The target was bovine Transgelin-3: MANRGPSYGLSREVQEKIEQKYDADLENKLVDWIILQCAEDIEHPPPGRAHFQKWLMDGTVLCKLINSLYPPGQEPIPKISESKMAFKQMEQISQFLKAAEIYGVRTTDIFQTVDLWEGKDMAAVQRTLMALGSVAVTKDDGCYRGEPSWFHRKAQQNRRGFSEEQLRQGQNVIGLQMGSNKGASQAGMTGYGMPRQIM

The starting design was a 77-residue minibinder: HHHHHHHHHHHHGGNGTLTDEDIEELEEAMRSIDRIAKRVARDARSGKAYVRMINNLMFMIMKFEELLEELKKKLQQ

A model of the two together, with the target as the first chain:
């Protein structure tokens, strides 16, 4: 479908602003923290947004991370699969996201599977991981590993980075985390174009 | 095991056939989608449904349609 119509999801201008929010220094700090926190033999990825995405895409690192924040026997994800099957990997990402929300990450800070799987918003992935670390530091339950002061400073900076343009375009209130619980994807935040009375 | 999702469309293995890997991927995709949908339904019954989980399921359905298109193209060869 040539133009695929006018609905690209996000405009090119917004896509560029989202990409500009990606922080390479933050990437390095997050990778170091995740490996330390998991205390497992996890390979360090090469630097770069694409490598960071690939490192996280199968969901295993993310699931190990959230499990490491719980006492033994209370892990939210009982089985972590090393599958190469795309749908199992996407499912594992979703398991992580649900567990992060239950752990205390605010829904406005949680990325969507497409952000990671398609690489459409790796800054959102960074924001989720920063929020996760920030929550973990404050629980004072002995499960957090690493330097806590770093998370407090970066989490404050990342919260300020949220763009009013993105809010005004409705994607945050809409396909969102938010509060738009219409059950629609970002497109469904049009609120009305949907044909239906079903749910 | 194999590359799971058609790394390279240059594989011209046979006219109109699916590999065992293709079949397994189709079956695993439906199992994963089923598990997520059941979790959403359970959470909805207990008042814990989240829009994000619906968005995720919609994304996975879109990827499943893409998988079906690839399989269809293989069968048409």
């Amino acid at each position: 479908m040539a133009n695929r119509g006018p609905s690209y999801g996000l405009s090119r201008e917004v896509q560029e602003k989202i990409e500009q929010k990606y922080d390479a220094d933050l990437e390095n700090k997050l990778v170091d923290w995740i490996i330390l926190q998991c205390a497992e033999d996890i390979e360090h990825p090469p630097p770069g947004r694409a490598h960071f995405q690939k490192w996280l895409m199968d969901g295993t690192v993310l699931c190990k991370l959230i499990n490491s924040l719980y006492p033994p026997g209370q892990e939210p994800i009982p089985k972590i699969s090393e599958s190469k099957m795309a749908f199992k990997q996407m499912e594992q990402i979703s398991q992580f996201l649900k567990a992060a929300e239950i752990y205390g990450v605010r829904t406005t800070d949680i990325f969507q599977t497409v952000d990671l799987w398609e690489g459409k918003d790796m800054a959102a992935v960074q924001r989720t991981l920063m929020a996760l670390g920030s929550v973990a530091v404050t629980k004072d339950d002995g499960c957090y590993r690493g330097e806590p002061s770093w998370f407090h400073r970066k989490a404050q900076q990342n919260r300020r980075g949220f763009s009013e343009e993105q809010l005004r375009q409705g994607q945050n209130v809409i396909g969102l985390q938010m509060g738009s619980n219409k059950g629609a994807s970002q497109a469904g935040m049009t609120g009305y174009g949907m044909p239906r009375q079903i749910m | 095991h194999h590359h799971h999702h058609h790394h390279h469309h240059h594989h011209h293995g046979g006219n109109g056939t699916l590999t065992d890997e293709d079949i397994e991927e189709l079956e695993e995709a439906m199992r994963s989608i089923d598990r997520i949908a059941k979790r959403v339904a359970r959470d909805a019954r207990s008042g814990k449904a989240y829009v994000r989980m619906i968005n995720n399921l919609m994304f996975m359905i879109m990827k499943f349609e893409e998988l079906l298109e690839e399989l269809k193209k293989k069968l048409q060869q």

All structures and binding changes reported here were predicted, not measured.

The first mutant combined Y50T and M53D. In the binder, loop residue Tyr50 lay against target Lys98 and Glu101, and Met53 in helix 2 touched the same lysine. Together, the mutations improved predicted binding. Thr50 only grazed the old partners, while Asp53 formed a salt bridge with target Lys98 despite the nearby negative charge of Glu101. That bridge may have helped, but neither mutation was tested alone. This mutant became the baseline.

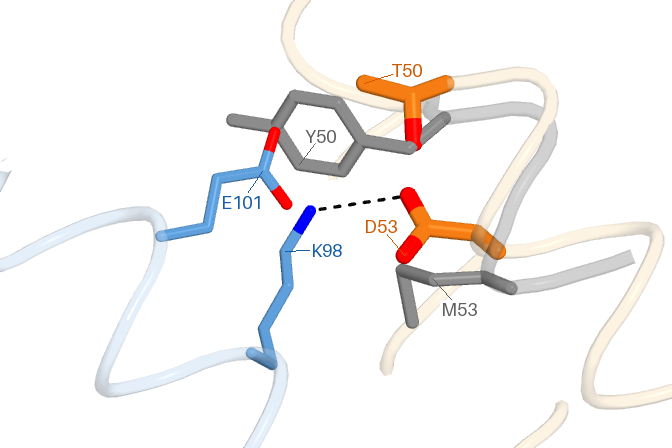
Y50T and M53D beside target Lys98 and Glu101, with old side chains in gray, new ones in orange and target residues in blue. Here and below, any dashes link polar atoms that lie close in one sampled model; only those that persist from model to model count as bonds in the text.

E24W, R52L and F59L spanned both helices. Binder Glu24 touched target Met85, Arg52 hydrogen-bonded to the target backbone at Ile110 and Phe111, and Phe59 rested on target Met90, Thr113, Val114 and Trp117. The predicted effect was to weaken binding slightly, and the baseline was kept. Trp24 still reached target Met85, but Leu52 lost the backbone bonds and Leu59 met only target Gln112. Leucine may have been too small to cover the largely hydrophobic patch beneath Phe59.

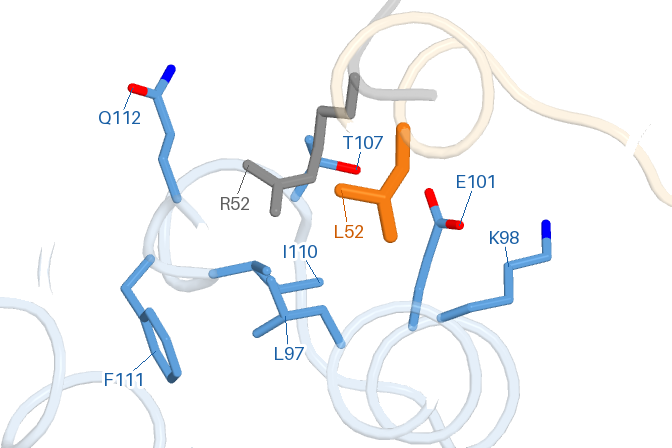
R52L among target Leu97, Lys98, Glu101, Thr107, Ile110, Phe111 and Gln112.

R52L was next combined with S32V and I36Q in helix 1, where Ser32 touched target Phe87 and hydrogen-bonded to Glu91, which binder Ile36 also contacted. This mutant was predicted to bind about as well as the baseline and was not retained. Val32 and Leu52 lost their predecessors' hydrogen bonds. Possibly in compensation, Gln36 bonded to target Ser94 and binder Arg39 paired with target Glu91.

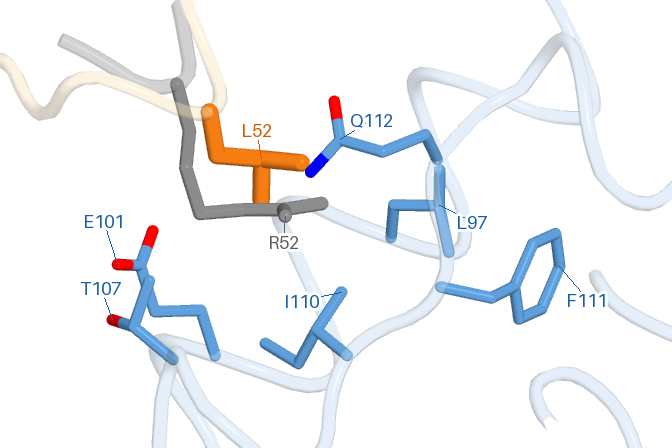
R52L with target Leu97, Glu101, Thr107, Ile110, Phe111 and Gln112.

E28Y, R35Y and F59L replaced Glu28, which touched target Met85 and Lys88, Arg35, which formed a salt bridge with target Glu91, and Phe59 on the hydrophobic patch. Following these mutations, the binder was expected to bind far less tightly. It docked differently, with Tyr35 on target Ser94, Leu97 and Lys98, and Leu59 on target Tyr8 and Lys120. Losing both the salt bridge and the aromatic packing plausibly unseated it.

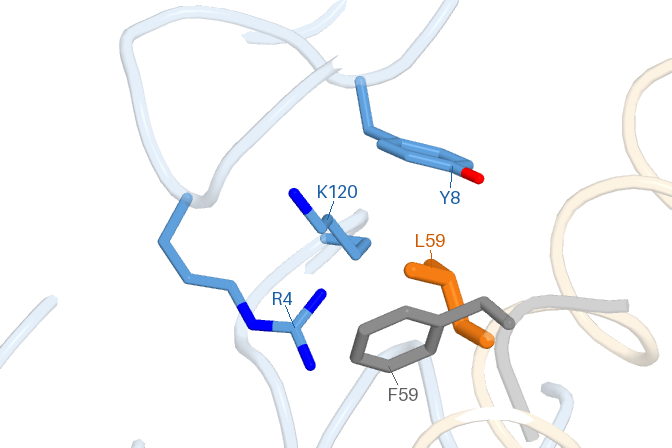
F59L near target Arg4, Tyr8 and Lys120, with the old binder overlaid on the new pose.

I36V, D43A and I54V shortened Ile36, beside target Glu91, Asp43, salt-bridged to target Lys98, and Ile54, which had no stable contact. The computed affinity roughly equalled that of the baseline, which stood. Val36 kept its contact and Ala43 had none. A new salt bridge from binder Arg39 to target Glu91 may have offset the loss.

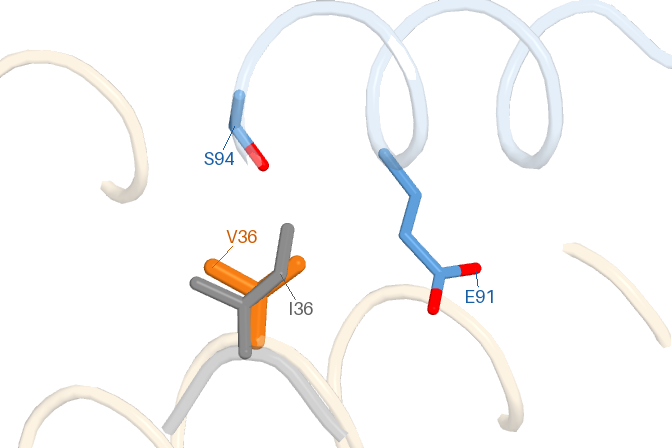
I36V beside target Glu91 and Ser94.

A29I, S32M and D53H altered Ala29 and Ser32, both against target Phe87, and Asp53, paired with target Lys98. When introduced, they severely impaired predicted binding. No reliable binding mode emerged, so new contacts could not be assigned. The larger side chains at 29 and 32 may have crowded target Phe87.

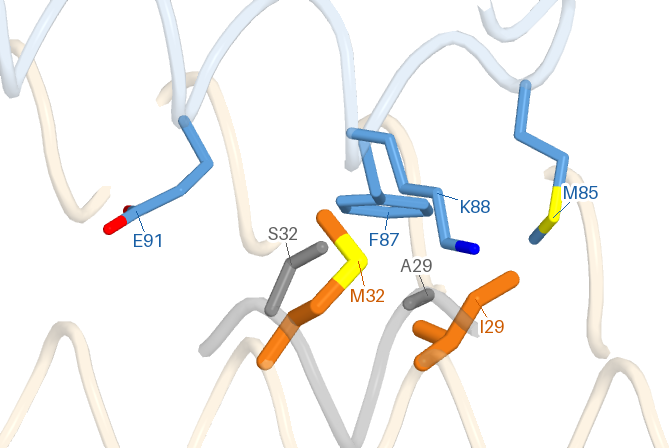
S32M and A29I with target Met85, Phe87, Lys88 and Glu91.

R39A and D53Q replaced two binder residues in contact with target Lys98. They left modelled binding essentially as it was and were not kept. Ala39 had no lasting contact, and Gln53 only brushed the lysine. The Asp53 salt bridge thus appeared dispensable, making it a doubtful sole explanation for the first gain.

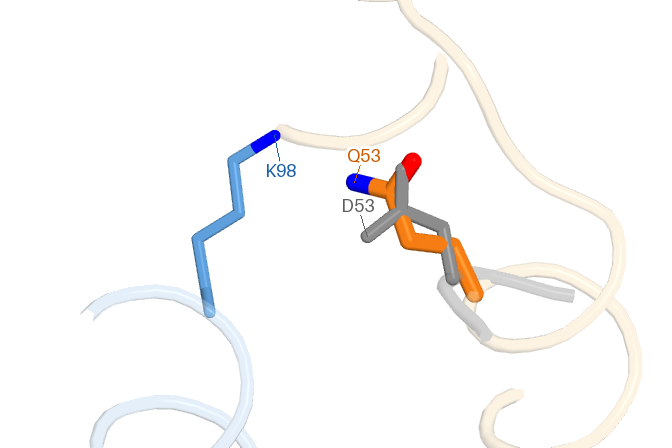
D53Q beside target Lys98, with the old binder overlaid on the new pose.

R31E, I36V and R52K changed Arg31, which had no stable partner, Ile36, on target Glu91, and Arg52, bonded to the target backbone at Ile110 and Phe111. This mutant was predicted to bind better and became the baseline. Lys52 hydrogen-bonded to the backbone of target Thr107 and Ile110 and lay against Gln112. Val36 kept its contact, and Glu31 made none. Because I36V had appeared in a neutral mutant, a better fit of lysine to the backbone carbonyls was a plausible cause, though the charge reversal at 31 could not be excluded.

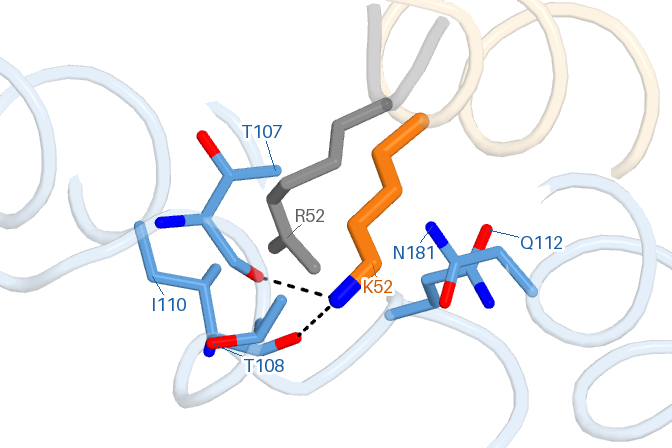
R52K with target Thr107, Thr108, Ile110, Gln112 and Asn181, the old binder overlaid on the new pose.

D24 was introduced next, as E24D, together with M30P and R39M, all in helix 1. Glu24 touched target Met85, Met30 had no stable contact, and Arg39 now hydrogen-bonded to target Ser94. After these mutations, the binder was expected to bind slightly more tightly, and it became the baseline. The pose shifted, Asp24 scarcely reached the target, and Pro30 stayed clear of it. Met39 lay across target Ser94, Gln95 and Lys98, and this broader packing may have supplied the gain.

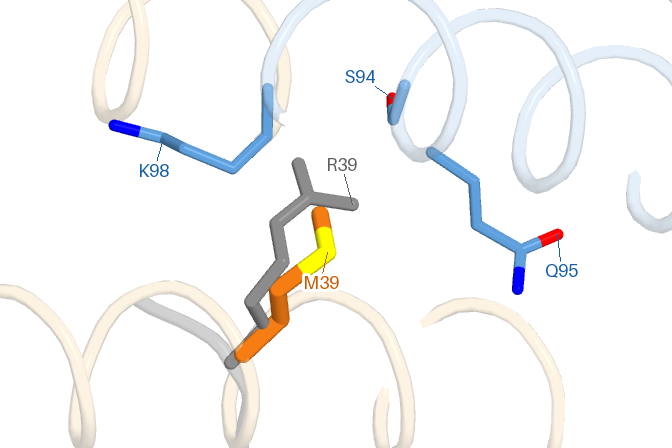
R39M with target Ser94, Gln95 and Lys98, the old binder overlaid on the new pose.

S32W, R35Y and T50H replaced Ser32 and Arg35, both polar partners of target Glu91, and Thr50, now on target Thr107. The predicted affinity trailed far behind that of the baseline. His50 gained a hydrogen bond to target Glu101, while Trp32 and Tyr35 touched target Glu91 without bonding to it. Covering that carboxylate while removing its polar partners was probably costly.

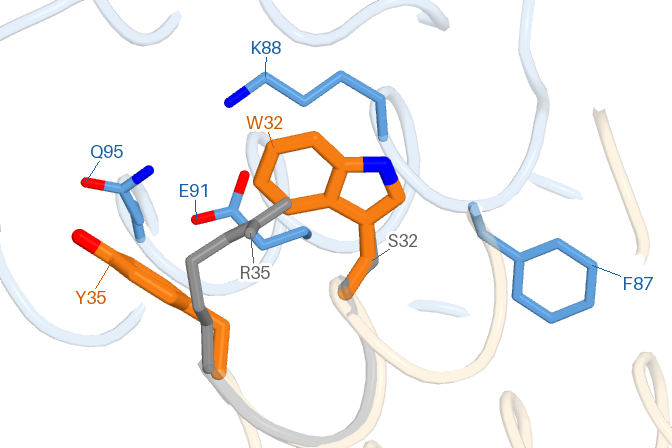
S32W and R35Y with target Phe87, Lys88, Glu91 and Gln95.

A29E, S32Y and M39E changed the two small residues on target Phe87 and the methionine across target Ser94, Gln95 and Lys98. In this binder they greatly impaired computed binding. The binder could not be placed with confidence. Bulk near target Phe87 and added negative charge near target Glu91 were possible causes.

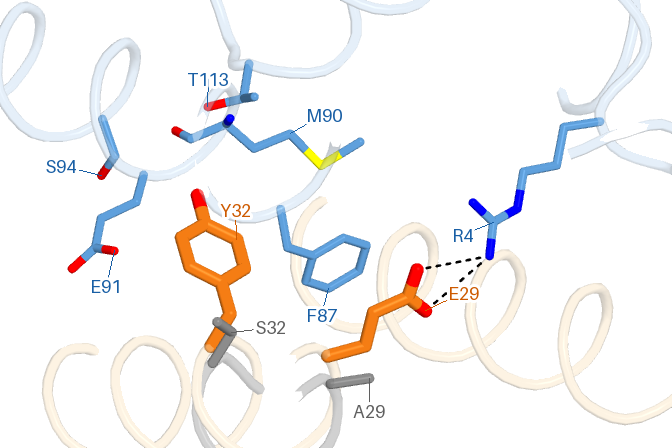
S32Y and A29E with target Arg4, Phe87, Met90, Glu91, Ser94 and Thr113, the old binder overlaid on the new pose.

H11S, H12G and D43A replaced two histidines in the binder's N-terminal tail, neither in stable contact, and Asp43, salt-bridged to target Lys98. Their predicted effect on binding was negligible, and the baseline stayed. Ala43 still touched the lysine, again suggesting that this salt bridge was optional.

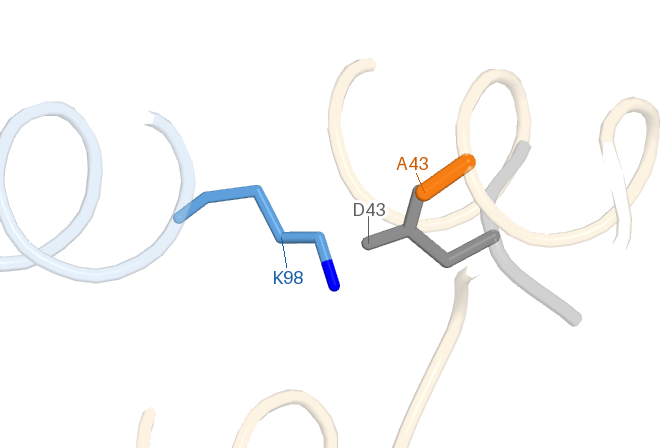
D43A beside target Lys98.

H11S and H12G were then combined with R45Y in helix 1, all at positions without a stable target partner. This mutant was predicted to bind about the same and was not adopted. The new residues also stayed off the target, which probably explained the result.

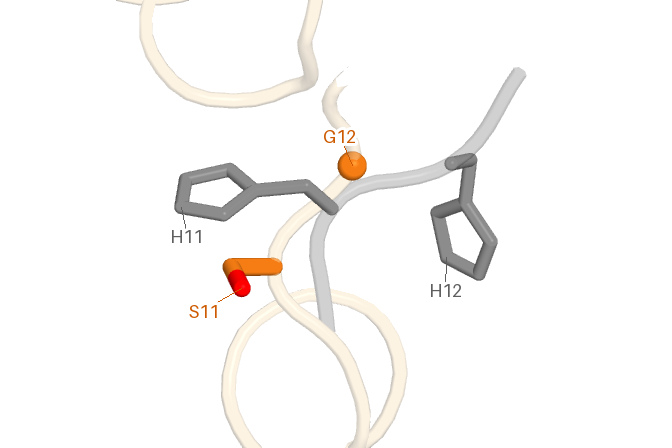
H11S and H12G, with no target residue near enough to draw.

D24V, N55M and N56S replaced Asp24, at the edge of target Met85, and two helix 2 asparagines. Asn55 hydrogen-bonded to target Gln112, and Asn56 to both the backbone and side chain of target Thr113. With these mutations, the binder was expected to bind less tightly. Val24 remained peripheral, Met55 offered only packing, and Ser56 bonded to target Ser94 and Thr113 but lost the backbone bond. The amides probably matched this polar stretch better.

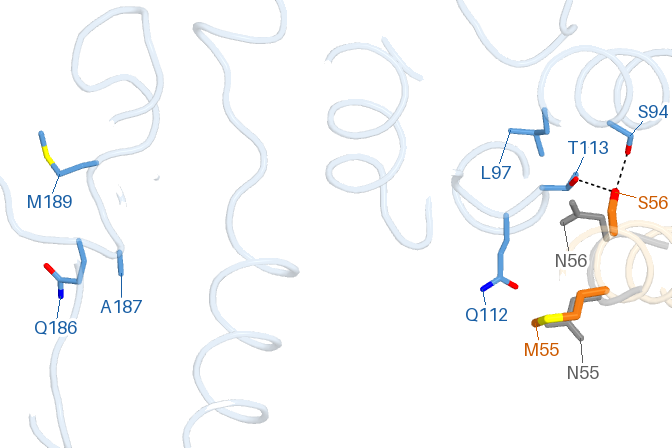
N56S and N55M with target Ser94, Leu97, Gln112, Thr113, Gln186, Ala187 and Met189.

T50Y, V51P and K52G altered the entry to helix 2. Thr50 touched target Thr107, Val51 had no stable contact, and Lys52 bonded to the target backbone. The modelled affinity was close to that of the baseline, which was retained. Gly52 lost contact, but in a shifted pose Tyr50 met target Glu101 and Thr107, and binder Met58 reached target Met189. This packing may have compensated for the lost lysine.

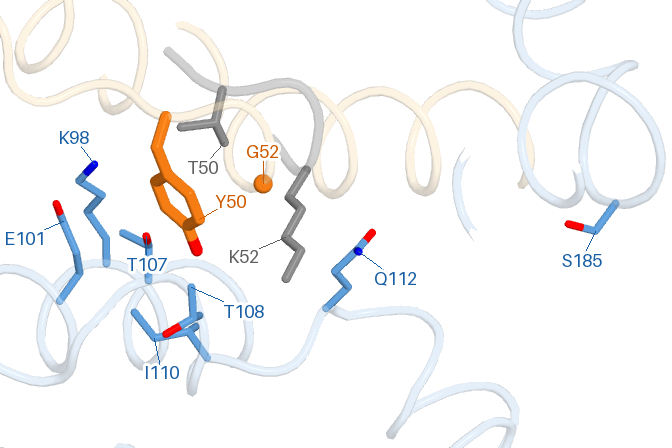
T50Y and K52G with target Lys98, Glu101, Thr107, Thr108, Ile110, Gln112 and Ser185.

H11S, I33T and F64L changed a free tail histidine and two binder residues on target Phe87. Their introduction had no appreciable effect on predicted binding, and they were not carried forward. Leu64 still lay against the ring, whereas Thr33 only skimmed it. The site apparently tolerated somewhat smaller side chains.

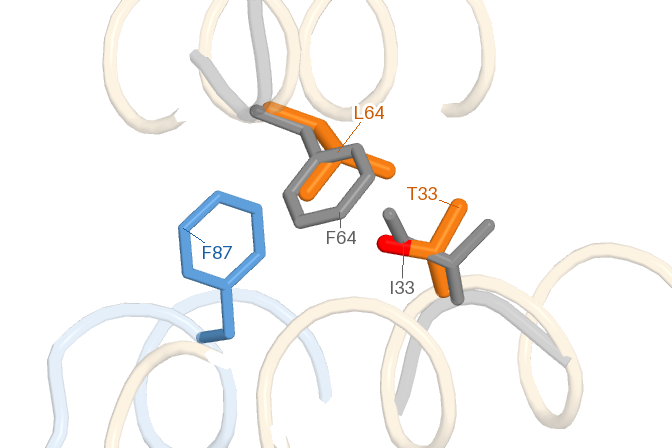
F64L and I33T around target Phe87.

H10S, I33T and D43A replaced another free histidine, Ile33 on target Phe87, and Asp43 on target Lys98. They left computed binding about level, and the baseline was unchanged. Thr33 and Ala43 made only marginal contact. New hydrogen bonds from binder Glu25 to the target backbone at Ala86 and Phe87 may have made up the difference.

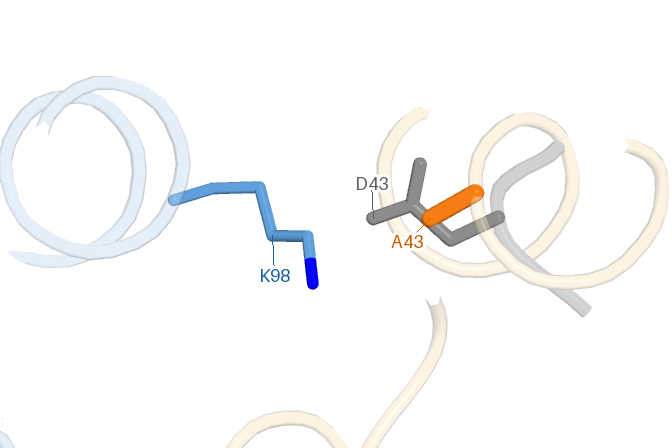
D43A next to target Lys98.

D24N, S32V and T50N changed Asp24, near target Met85, Ser32, bonded to target Glu91, and Thr50, on target Thr107. This mutant was predicted to bind worse. The pose shifted and Asn24 settled on target Met85, but Val32 lacked the hydrogen bond, Asn50 hardly reached the target, and binder Val36 left target Glu91 and Ser94. Since S32V had been tolerated earlier, the loss probably reflected the combination.

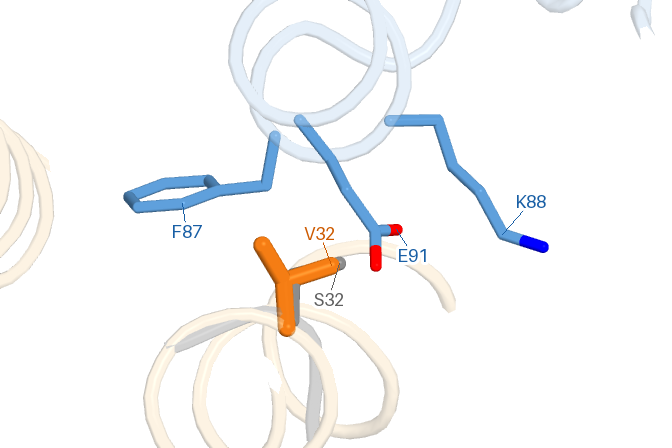
S32V with target Phe87, Lys88 and Glu91, the old binder overlaid on the new pose.

The best design carried E24D, M30P, R31E, I36V, R39M, Y50T, R52K and M53D. It had a confidently modelled interface and was predicted to bind far better than the starting design.

Its sequence was: HHHHHHHHHHHHGGNGTLTDEDIDELEEAPESIDRVAKMVARDARSGKATVKDINNLMFMIMKFEELLEELKKKLQQ

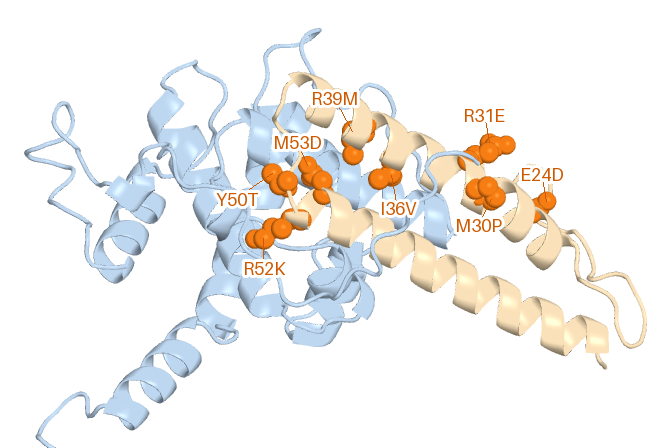
The final complex, with the target in pale blue, the binder in pale orange and side chains that differ from the start as orange spheres.

Because mutations were always made in groups, preferences at single positions remained inferences. On binder helix 1, the predictions favored small residues at 29 and 32 against target Phe87, with Ser32 and Arg35 as polar partners for target Glu91. They also weakly favored Met39 across target Ser94, Gln95 and Lys98. On helix 2, they favored Asn55 and Asn56 bonded to target Gln112 and Thr113, and aromatic Phe59 on the target patch around Met90, Val114 and Trp117. Binder Met60 and Lys63 also covered target Met90, and Lys63 paired with target Glu118, but neither was varied.

Lys52 on the target backbone and Asp53 beside target Lys98 accompanied predicted gains yet could be replaced, as could binder Ile33, Asp43 and Phe64. The predictions argued against combinations that enlarged Ala29, put methionine or an aromatic residue at 32, exchanged Arg35 for tyrosine, removed the amides at 55 and 56, or reduced Phe59 to leucine.